# Side-chain replacements in an antibody against apolipoprotein(a)-like protein 2

The target was human putative apolipoprotein(a)-like protein 2.

Target sequence: GPSVQECYHSNGQSYRGTYFTTVTGRTCQAWSSMTPHQHSRTPEKYPNDGLISNYCRNPDCSAGPWCYTTDPNVRWEYCNLTRCSDDEGTVFVPLTVIPVPSLEDSFIQVA

Starting antibody Fv, numbered sequentially along each chain: VH: QVQLQESGPGLVKPSQTLSLTCSFSGFSLSTSGMGVGWIRQPSGKGLEWLAHIYWDDDKNYNPSLKSRLTISKDTSKNQVSLKITSVTAADTAVYFCAHTKPPREYLDYWGQGTLVTVSS VL: DIQMTQSTSSLSASVGDRVTITCRASQSIGDTLNWYQQKPGKAVKLLIYYTNKLQSGVPSRFSGSGSGTDYTLTISSLQQEDFATYFCQQSLSYPWTFGQGTKLEIK

This is the structural model for those sequences.
């Protein structure tokens, strides 16, 4: 059946989701692994870039999240993720109803 | 189309500072991930990578020359500059600048190069 | 530093020949091997990146292969415009380093 794909904001440098599939359907290589592709983008060298497991990341300011692939013939690809639609328009942030000691009813919401 | 062109002094005396400028078009260093590198080639010899600067001012230098090299950019003018201090005859070479883009670490477009001779 | 060696500095060939140029790295570099072409008076041209990926606008007679420490550039049917100097380059780690070049000359 259909899968729900996660989205990323801006160029995806802050993306910390668990998606691991490229635009051509390839599975990402783990960032700590050197097979099939040797590389220098390791969790040890870049501890703040979220290089966990084989999840799509953007550790080099690329156009979007990417990964090394498990296909020895394809070094890297962008991941099959899209930018979040809220980057394109205004998002209403509902006002959080502040619970007060004497208010036992539902929260007040403003759209 | 990406185009790069180097300019420099042609002749520099030993112990002076060599200043080079790379002027480019077809991309901007305001664009995320773009970079410019410098490479040189002494007469009849191989290529030597010198330095790189990226859009976010991240800089990388060849360790063998790092104490003498300074790379900088002027994004509004589409220019990158390289300075090499205390030059000697060993710095005589053709100097090239070249473009990079992420995540690839290869030099996809080069300028035609400019010859710099260090001579008394 | 990773040293790149092109054991043949000059190679003579005729138009139509199949030509192979070799490059060896001092340690494993995986697929981070690039090939460049240099002609006098012209800008250096990227031919192949990541061992075997053809740069846009480069004729299909050029191909690359290799892994680990041993790499080749192959020209399947040499053309007049292919007489040039060819350099390999590794991009696994800084400093990026080049082979000394192989000059391909007309026989």
């Amino acid at each position: 059946g259909p899968s729900v794909q996660e989205c990323y904001h801006s160029n995806g440098q802050s993306y910390r989701g668990t998606y691991f599939t490229t635009v051509t359907g390839r599975t990402c290589q783990a960032w700590s692994s050197m097979t099939p592709h040797q590389h220098s983008r390791t969790p040890e060298k870049y501890p703040n870039d979220g290089l966990i497991s084989n999840y799509c990341r953007n550790p080099d300011c690329s156009a979007g999240p990417w990964c090394y692939t498990t296909d020895p013939n394809v070094r890297w690809e962008y991941c099959n993720l899209t930018r979040c639609s809220d980057d394109e328009g205004t998002v209403f942030v509902p006002l959080t109803v502040i619970p007060v000691p004497s208010l036992e009813d539902s929260f007040i919401q403003v759209a | 189309q990406v185009q790069l062109q180097e300019s420099g002094p042609g002749l520099v005396k030993p112990s002076q500072t060599l200043s080079l400028t790379c002027s480019f078009s077809g991309f901007s260093l305001s664009t995320s991930g773009m970079g410019v590198g410098w490479i040189r080639q002494p007469s009849g010899k191989g290529l030597e990578w010198l330095a790189h600067i990226y859009w976010d001012d991240d800089k990388n230098y060849n360790p063998s020359l790092k104490s003498r090299l300074t790379i900088s950019k002027d994004t509004s003018k589409n220019q990158v500059s390289l300075k090499i201090t205390s030059v000697t005859a060993a710095d005589t070479a053709v100097y090239f600048c070249a473009h990079t883009k992420p995540p690839r670490e290869y030099l996809d477009y080069w300028g035609q190069g400019t010859l710099v001779t260090v001579s008394s | 530093d990773i040293q790149m060696t092109q054991s043949t500095s000059s190679l003579s060939a005729s138009v139509g020949d199949r030509v192979t140029i070799t490059c060896r790295a001092s340690q494993s570099i995986g697929d981070t091997l690039n090939w460049y072409q240099q002609k006098p008076g012209k800008a250096v041209k990227l031919l192949i990146y990541y061992t075997n990926k053809l740069q846009s606008g480069v004729p299909s007679r050029f191909s690359g292969s290799g892994s680990g420490t041993d790499y080749t550039l192959t020209i399947s049917s040499l053309q007049q415009e292919d007489f040039a100097t060819y350099f390999c380059q590794q991009s696994l780690s800084y400093p990026w380093t080049f082979g000394q070049g192989t000059k391909l000359e007309i026989k």

All structures and effects described here came from computational prediction, not from measurement.

## Step 1

Replacing heavy-chain Asp56 with Met and heavy-chain Pro103 with Ile was predicted to be strongly advantageous. In CDR-H2, Asp56 had only grazed target Cys61, whereas the nonpolar Met packed against it. In CDR-H3, Ile103 kept proline's contacts with target Trp66 and Trp76 and added a backbone hydrogen bond to target Asp60. The pose shifted, and heavy-chain Trp55 gained contacts with target Asn11 and the Cys61 backbone. Neither replacement could be credited alone, and both entered the current lead.

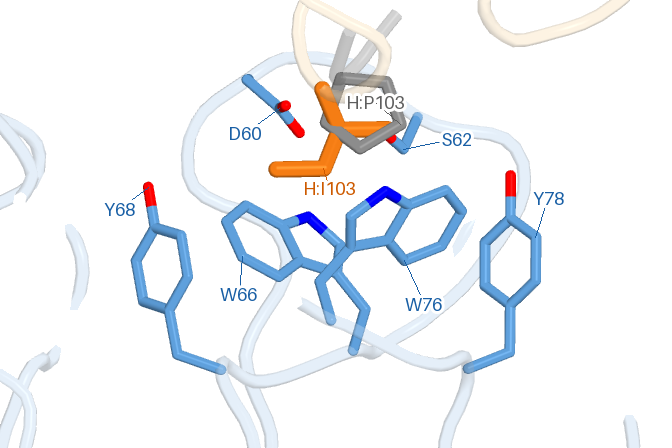
Heavy-chain Pro103 to Ile, with the old side chain in gray, the new one in orange, and target residues including Asp60, Trp66 and Trp76 in blue. Only one of the repeated predictions is pictured each time, with dashes for its possible hydrogen bonds; a bond that most other predictions lack is treated as absent in the text.

## Step 2

Heavy-chain Asn60 to Asp, combined with the reversal of heavy-chain Ile103 to Pro, had a positive predicted effect. Neither residue at position 60, in CDR-H2, touched the target consistently. Proline retained the packing against both target tryptophans but gave up the hydrogen bond to target Asp60, whose backbone bonded to heavy-chain Arg104 as the pose shifted. Both replacements were carried forward. Ile103 was thus dispensable, which hinted that Met56 had mattered in step 1.

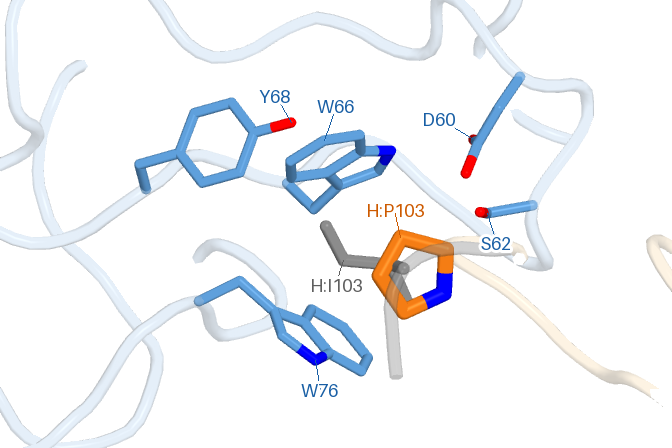
Heavy-chain Ile103 to Pro beside target Asp60, Trp66, Tyr68 and Trp76.

## Step 3

Heavy-chain Met56 to Asn was predicted to be damaging. Methionine had lain against target Cys61 and Val97, while the shorter, polar asparagine reached only Cys61. A longer nonpolar side chain probably suited these hydrophobic neighbors better in this background, and Met56 stayed.

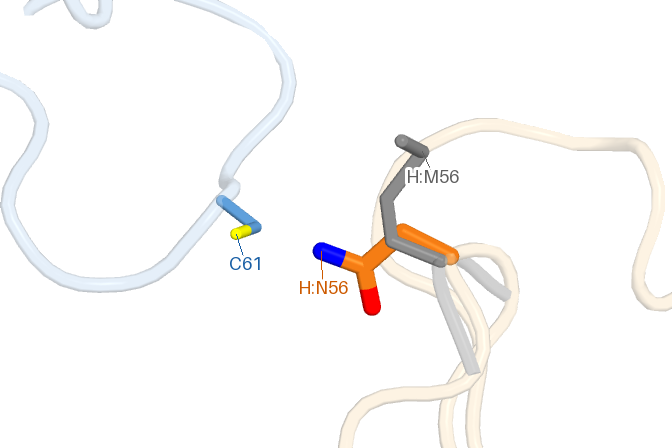
Heavy-chain Met56 to Asn near target Cys61, with the old binder overlaid on the new pose.

## Step 4

Heavy-chain Ser32 to Tyr was predicted to be tolerated, with no clear gain. This CDR-H1 serine had rested against target Ala63, and tyrosine kept that contact while extending to target Asn11. The site apparently had room for a ring without needing one. The current lead was unchanged.

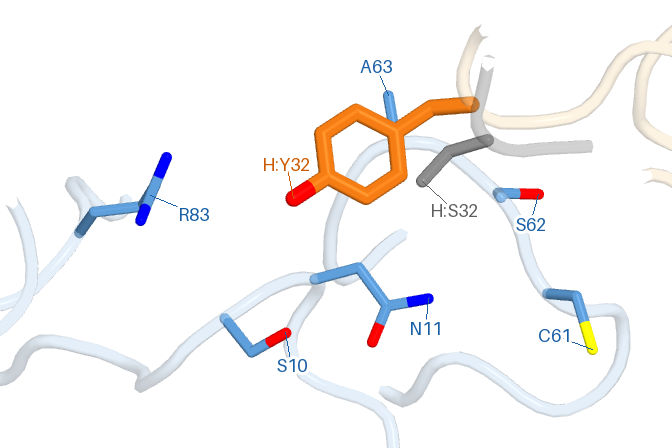
Heavy-chain Ser32 to Tyr among target Asn11, Cys61, Ser62 and Ala63.

## Step 5

For heavy-chain Pro102 to Leu together with light-chain Ser28 to Leu, the predicted effect was neutral. In CDR-H3, Leu102 extended proline's contact with target Ser62 to Asp60 and Cys61, and its backbone bonded to target Tyr78. In CDR-L1, Leu28 kept the backbone hydrogen bond to target Gln38 but lacked the hydroxyl for a second bond. The salt bridge from heavy-chain Glu105 to target Arg75 also disappeared. Gains and losses may have canceled, and neither replacement was kept.

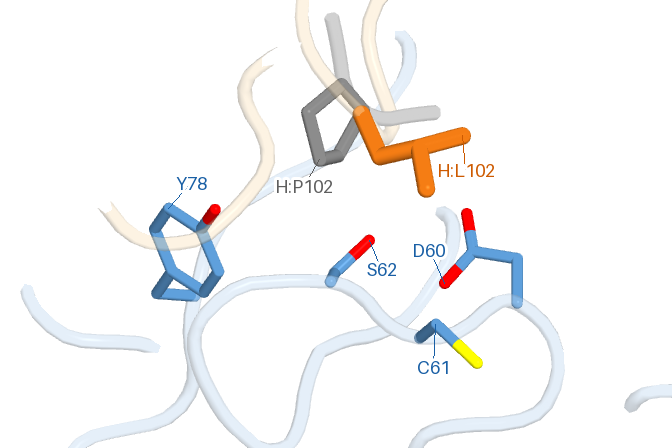
Heavy-chain Pro102 to Leu beside target Asp60, Cys61, Ser62 and Tyr78.

## Step 6

Light-chain Gly30 to Tyr had a strongly negative predicted effect and was discarded. The backbone of this CDR-L1 glycine had hydrogen-bonded to target Gln38, but the variant could not be placed reliably on the target. Glycine permits close approaches and unusual backbone angles, either of which a bulky ring might have prevented.

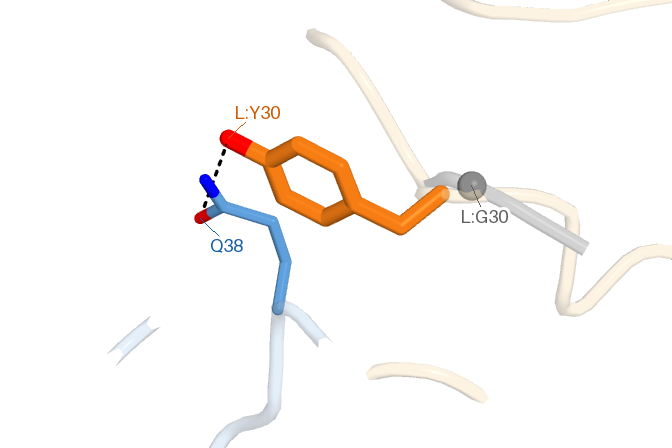
Light-chain Gly30 to Tyr near target Gln38, with the old binder overlaid on the new pose.

## Step 7

The predicted effect of light-chain Ser28 to His was negative, so serine remained. Like leucine, histidine preserved the backbone hydrogen bond to target Gln38 and lost the side-chain one. Light-chain Asp31 also stopped packing against target Arg75. The small hydroxyl seemed useful, although the neutral pair in step 5 suggested that its loss could be absorbed in some settings.

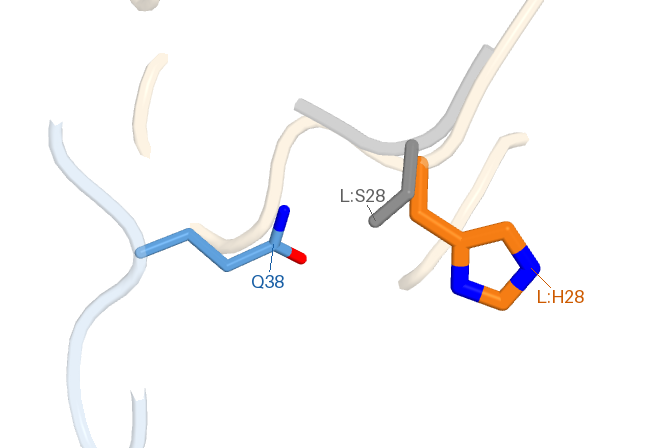
Light-chain Ser28 to His beside target Gln38.

## Step 8

Heavy-chain Ser32 to Leu and Met56 to Leu were together predicted to be tolerated. In a shifted pose, Leu32 left target Ala63 for Val100, Pro101, Ser102 and Ser106, near the target's C terminus. Leu56 held on to target Cys61 and met Leu95, Thr96, Ile98 and Pro99. However, hydrogen bonds to target Ser40, Asp60 and Cys61 were lost, perhaps offsetting the new packing. The pair was not adopted.

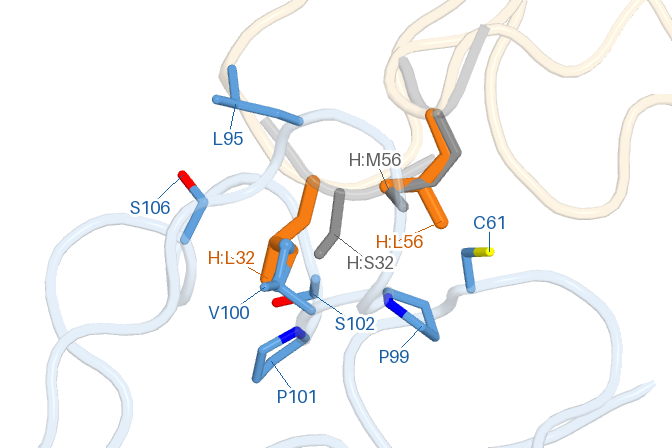
Heavy-chain Ser32 to Leu and Met56 to Leu near target Cys61, Leu95 and Val100, with the old binder overlaid on the new pose.

## Step 9

Heavy-chain Arg104 to Lys was predicted to be advantageous and joined the current lead. The CDR-H3 arginine had packed against target Asp60 and bonded to its backbone, but had also sat near the like charge of target Arg41. Lysine merely brushed target Trp76. Meanwhile, heavy-chain Tyr54 gained packing against target Cys61, and the backbone of heavy-chain Pro102 bonded to target Ser62. Since lysine itself touched so little, the benefit plausibly came from reduced repulsion or better seating of its neighbors.

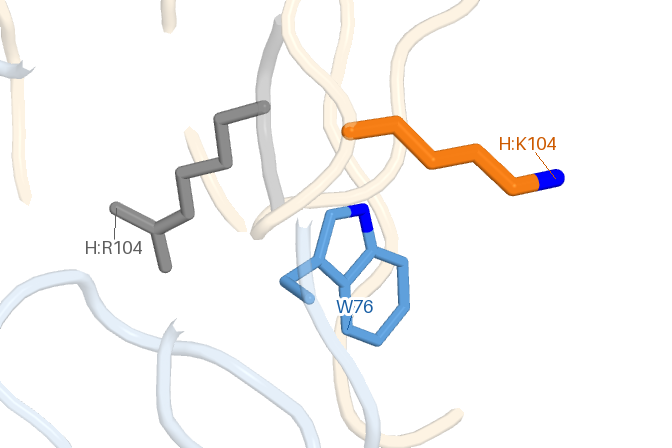
Heavy-chain Arg104 to Lys near target Trp76, with the old binder overlaid on the new pose.

## Step 10

Pairing heavy-chain Pro103 to Met with light-chain Leu92 to Asp was predicted to be severely damaging. Pro103 had nestled against target Trp66, Trp76 and Tyr78. In a different pose, methionine kept only Trp66 of these and reached target Trp31, Arg41, Tyr46 and Pro59. In CDR-L3, Leu92 had packed against target Gln38 and His39 and made a backbone hydrogen bond to Ser40, whereas aspartate found no stable partner. Disturbing either nonpolar contact could have been responsible, and both replacements were rejected.

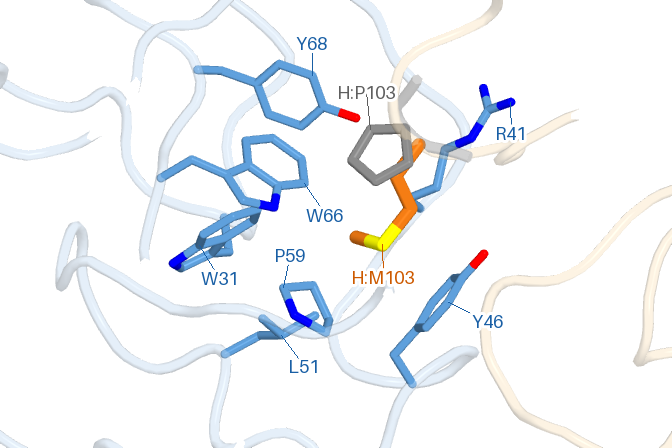
Heavy-chain Pro103 to Met near target Trp31, Arg41, Tyr46 and Trp66, with the old binder overlaid on the new pose.

## Step 11

Heavy-chain Tyr54 to Glu and light-chain Gly30 to Val had a large negative predicted effect and were dropped. Tyr54 had contacted target Cys61, and Gly30 target Gln38, but no dependable pose emerged for the variant. The result fitted a need for glycine at light-chain position 30, although exchanging an aromatic ring for a charge might also have hurt.

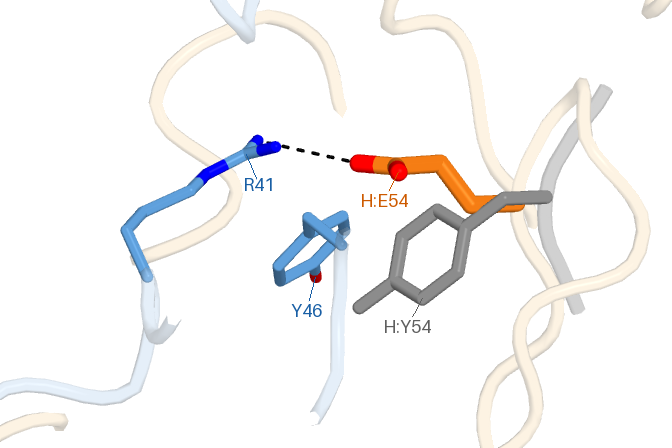
Heavy-chain Tyr54 to Glu with target Arg41 and Tyr46, the old binder overlaid on the new pose.

## Step 12

The combination of heavy-chain Met34 to Asn and light-chain Leu92 to Tyr was predicted to be highly damaging. Met34, in CDR-H1, had no lasting target contact, while Leu92 had lain along target Gln38, His39 and Ser40. The new pose was too uncertain to interpret. Tyrosine may have fitted poorly there, or methionine may have supported its own loop. The current lead stood.

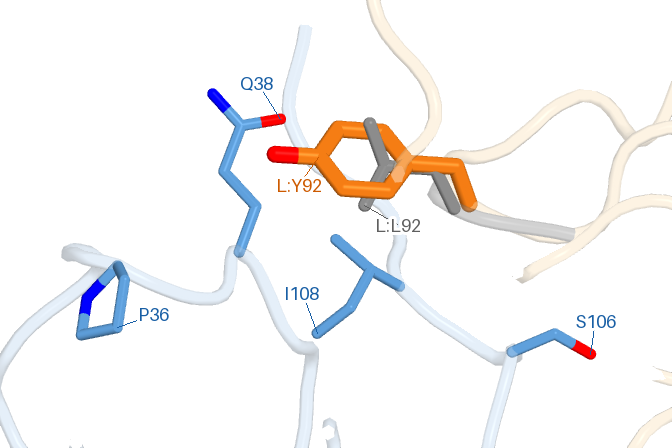
Light-chain Leu92 to Tyr with target Pro36 and Gln38, the old binder overlaid on the new pose.

## Step 13

Heavy-chain Gly33 to Ser left the prediction essentially unchanged. This CDR-H1 glycine had skimmed target Cys61, Ser62 and Ala63. Serine packed against Ala63, and contacts appeared elsewhere with the target's C-terminal end, but heavy-chain Ser32 and Tyr54 lost their packing. The exchange appeared even, and glycine was retained.

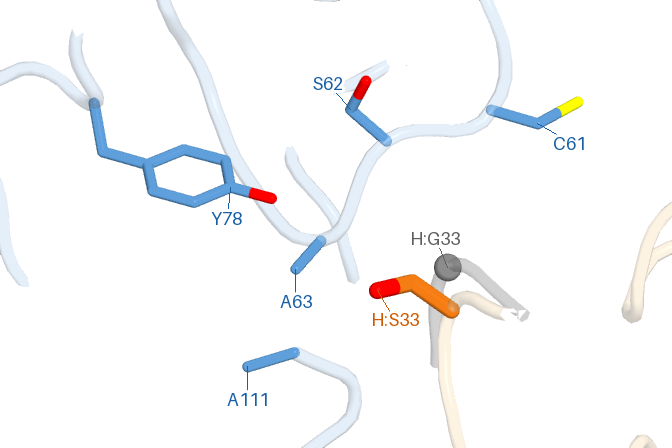
Heavy-chain Gly33 to Ser near target Cys61, Ser62 and Ala63, with the old binder overlaid on the new pose.

## Step 14

For light-chain Thr32 to Gln, the predicted effect was strongly negative. The CDR-L1 threonine had made only glancing contact with target Gln38 and Arg75, yet the variant had no reliable pose. Those contacts did not explain so large an effect, though a longer side chain might have crowded its neighbors. Threonine stayed.

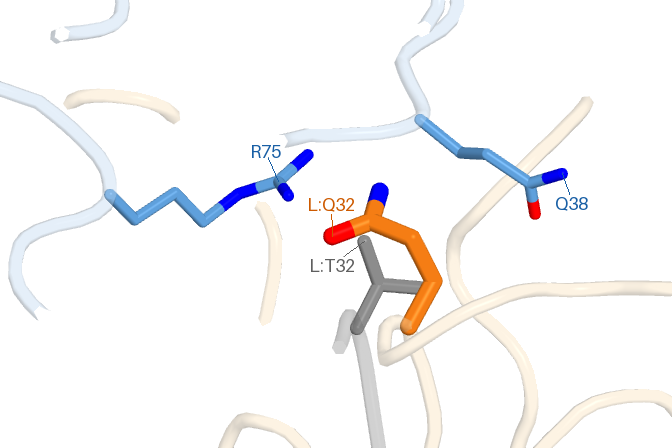
Light-chain Thr32 to Gln with target Gln38 and Arg75.

## Step 15

Heavy-chain Pro103 to Tyr with light-chain Ser93 to Asp was predicted to be very damaging and was set aside. Pro103 had occupied the target's aromatic cluster, whereas Ser93, in CDR-L3, had scarcely reached target Ser40. The variant could not be positioned with confidence. An oversized ring at position 103 was a plausible cause, but the added charge could not be excluded.

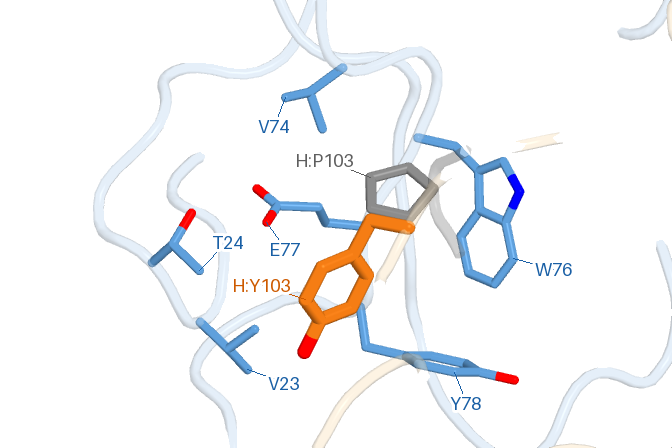
Heavy-chain Pro103 to Tyr with target Val74, Trp76 and Tyr78, the old binder overlaid on the new pose.

## Step 16

Heavy-chain Met56 to Thr and Pro102 to Asn had a negative predicted effect and were not kept. Met56 had only light contact with target Asn11 and Gln13 in the current lead, while threonine packed against target Cys61. Asn102 preserved the backbone bond to target Ser62 and added hydrogen bonds to target Asp60 and Tyr78. However, heavy-chain Glu105 lost its salt bridge to target Arg75 and approached the negative target Asp60. That electrostatic cost may have contributed, although it was tolerated in step 5.

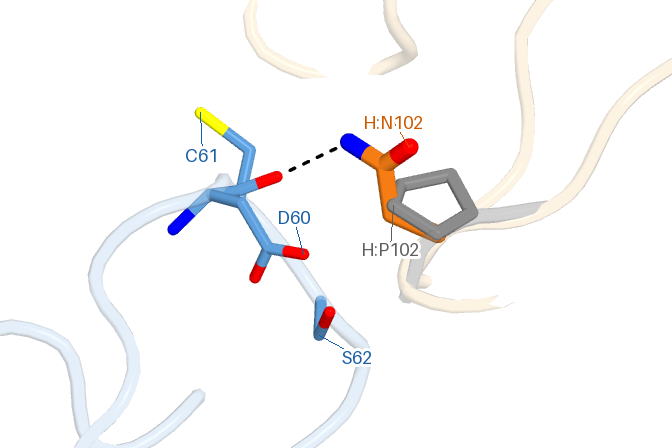
Heavy-chain Pro102 to Asn beside target Asp60, Cys61 and Ser62.

## Step 17

Together, heavy-chain Pro102 to Ile and Lys104 to Tyr were predicted to be damaging. Isoleucine kept the backbone bond to target Ser62 and packed along target Asp60 to Ser62, while tyrosine lay against target Trp76 more fully than lysine had. Elsewhere, heavy-chain Tyr54 left target Cys61, and heavy-chain Asp57 neared the like charge of target Glu104. These indirect changes may have outweighed the added packing. The current lead was retained.

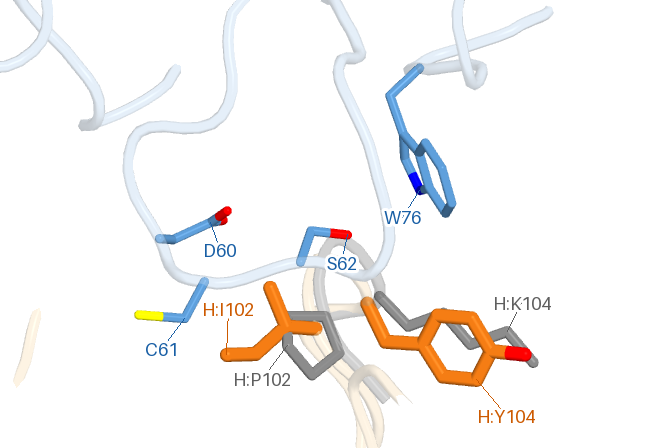
Heavy-chain Pro102 to Ile and Lys104 to Tyr beside target Asp60, Cys61, Ser62 and Trp76.

## Step 18

Heavy-chain Met56 to Asn with Pro102 to Thr was predicted to be tolerated. Asn56 packed against target Cys61, and Thr102 hydrogen-bonded to target Ser62 and the Asp60 backbone, where proline had bonded only to Ser62. Heavy-chain Tyr54, Trp55 and Asp58 all lost packing. Since Asn56 alone had been damaging in step 3, threonine may have compensated, or methionine may have mattered less by this stage. Neither replacement was carried forward.

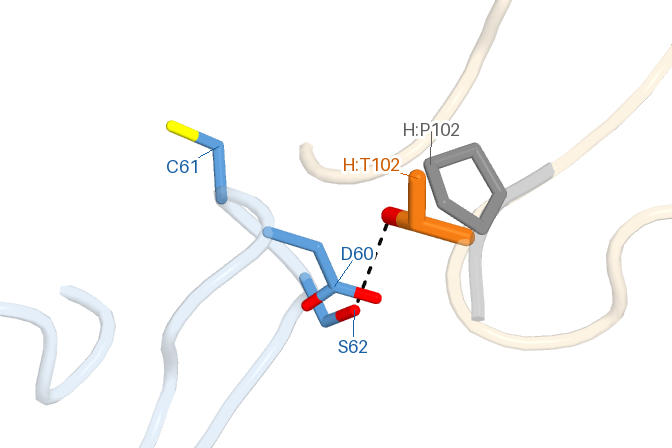
Heavy-chain Pro102 to Thr near target Asp60, Cys61 and Ser62, with the old binder overlaid on the new pose.

## Step 19

With heavy-chain Glu105 to Asp and light-chain Leu92 to Tyr, the predicted effect was strongly negative, and the pair was rejected. Glu105, in CDR-H3, had formed the salt bridge to target Arg75, and Leu92 had packed against target Gln38 and His39. No trustworthy pose remained. The shorter aspartate may have fallen short of Arg75, but Tyr92 had also featured in the damaging step 12, so the cause was unresolved.

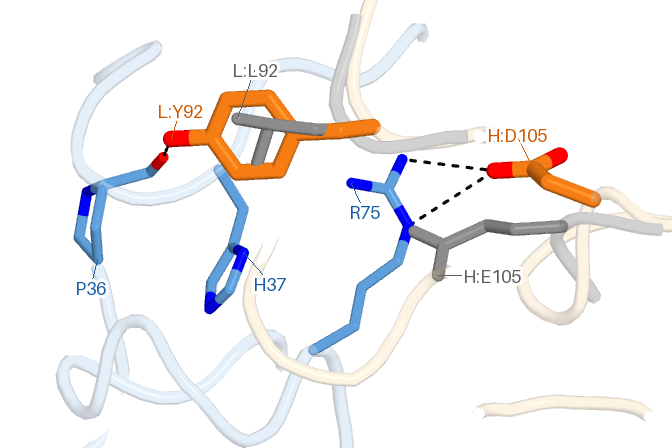
Light-chain Leu92 to Tyr and heavy-chain Glu105 to Asp with target Pro36, His37 and Arg75, the old binder overlaid on the new pose.

## The resulting design

The best design came from step 9 and carried three heavy-chain replacements: Asp56 to Met, Asn60 to Asp and Arg104 to Lys. Together they were predicted to be strongly advantageous over the start, and the interface was modeled with confidence.

Final sequence: VH: QVQLQESGPGLVKPSQTLSLTCSFSGFSLSTSGMGVGWIRQPSGKGLEWLAHIYWMDDKDYNPSLKSRLTISKDTSKNQVSLKITSVTAADTAVYFCAHTKPPKEYLDYWGQGTLVTVSS VL: DIQMTQSTSSLSASVGDRVTITCRASQSIGDTLNWYQQKPGKAVKLLIYYTNKLQSGVPSRFSGSGSGTDYTLTISSLQQEDFATYFCQQSLSYPWTFGQGTKLEIK

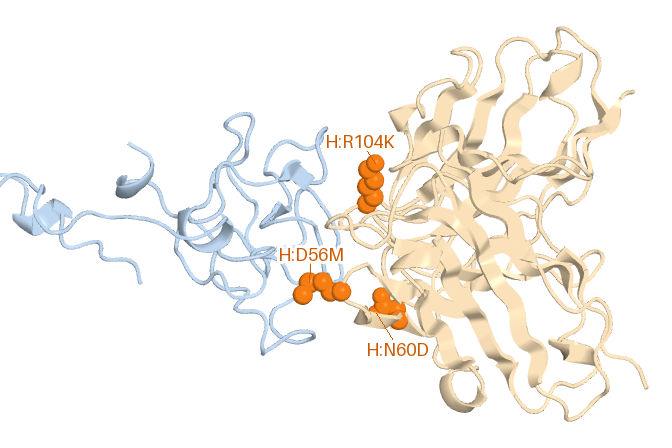
The whole final complex, with the target in pale blue, the binder in pale orange and the side chains that differ from the start as orange spheres.

## What the predictions favored

In the heavy chain, the predictions favored a compact nonpolar residue at position 103, proline or possibly isoleucine, against target Trp66, Trp76 and Tyr78. Heavy-chain Tyr54, Trp55 and Asp58 gathered around target Cys61, the Pro102 backbone bonded to target Ser62, and acidic Glu105 paired with target Arg75. Lysine was preferred to arginine at heavy-chain position 104, and methionine was a good choice at 56, though not the only one tolerated.

In the light chain, they favored the original residues: small Ser28 and Gly30 hydrogen-bonding to target Gln38, acidic Asp31 beside target His37 and Arg75, and aliphatic Leu92 against target Gln38 and His39. Light-chain Tyr50 contacted target Arg75 and Trp76, and Lys53 bonded to the backbone of target Asn73, but neither was varied.

The clearest thing to avoid was added bulk at light-chain positions 30 and 32. Met or Tyr at heavy-chain 103 and Asp or Tyr at light-chain 92 were also disfavored, though tested only in pairs. Heavy-chain positions 32 and 33 accepted larger residues without benefit, and extra contacts from heavy-chain position 102 never yielded a predicted improvement.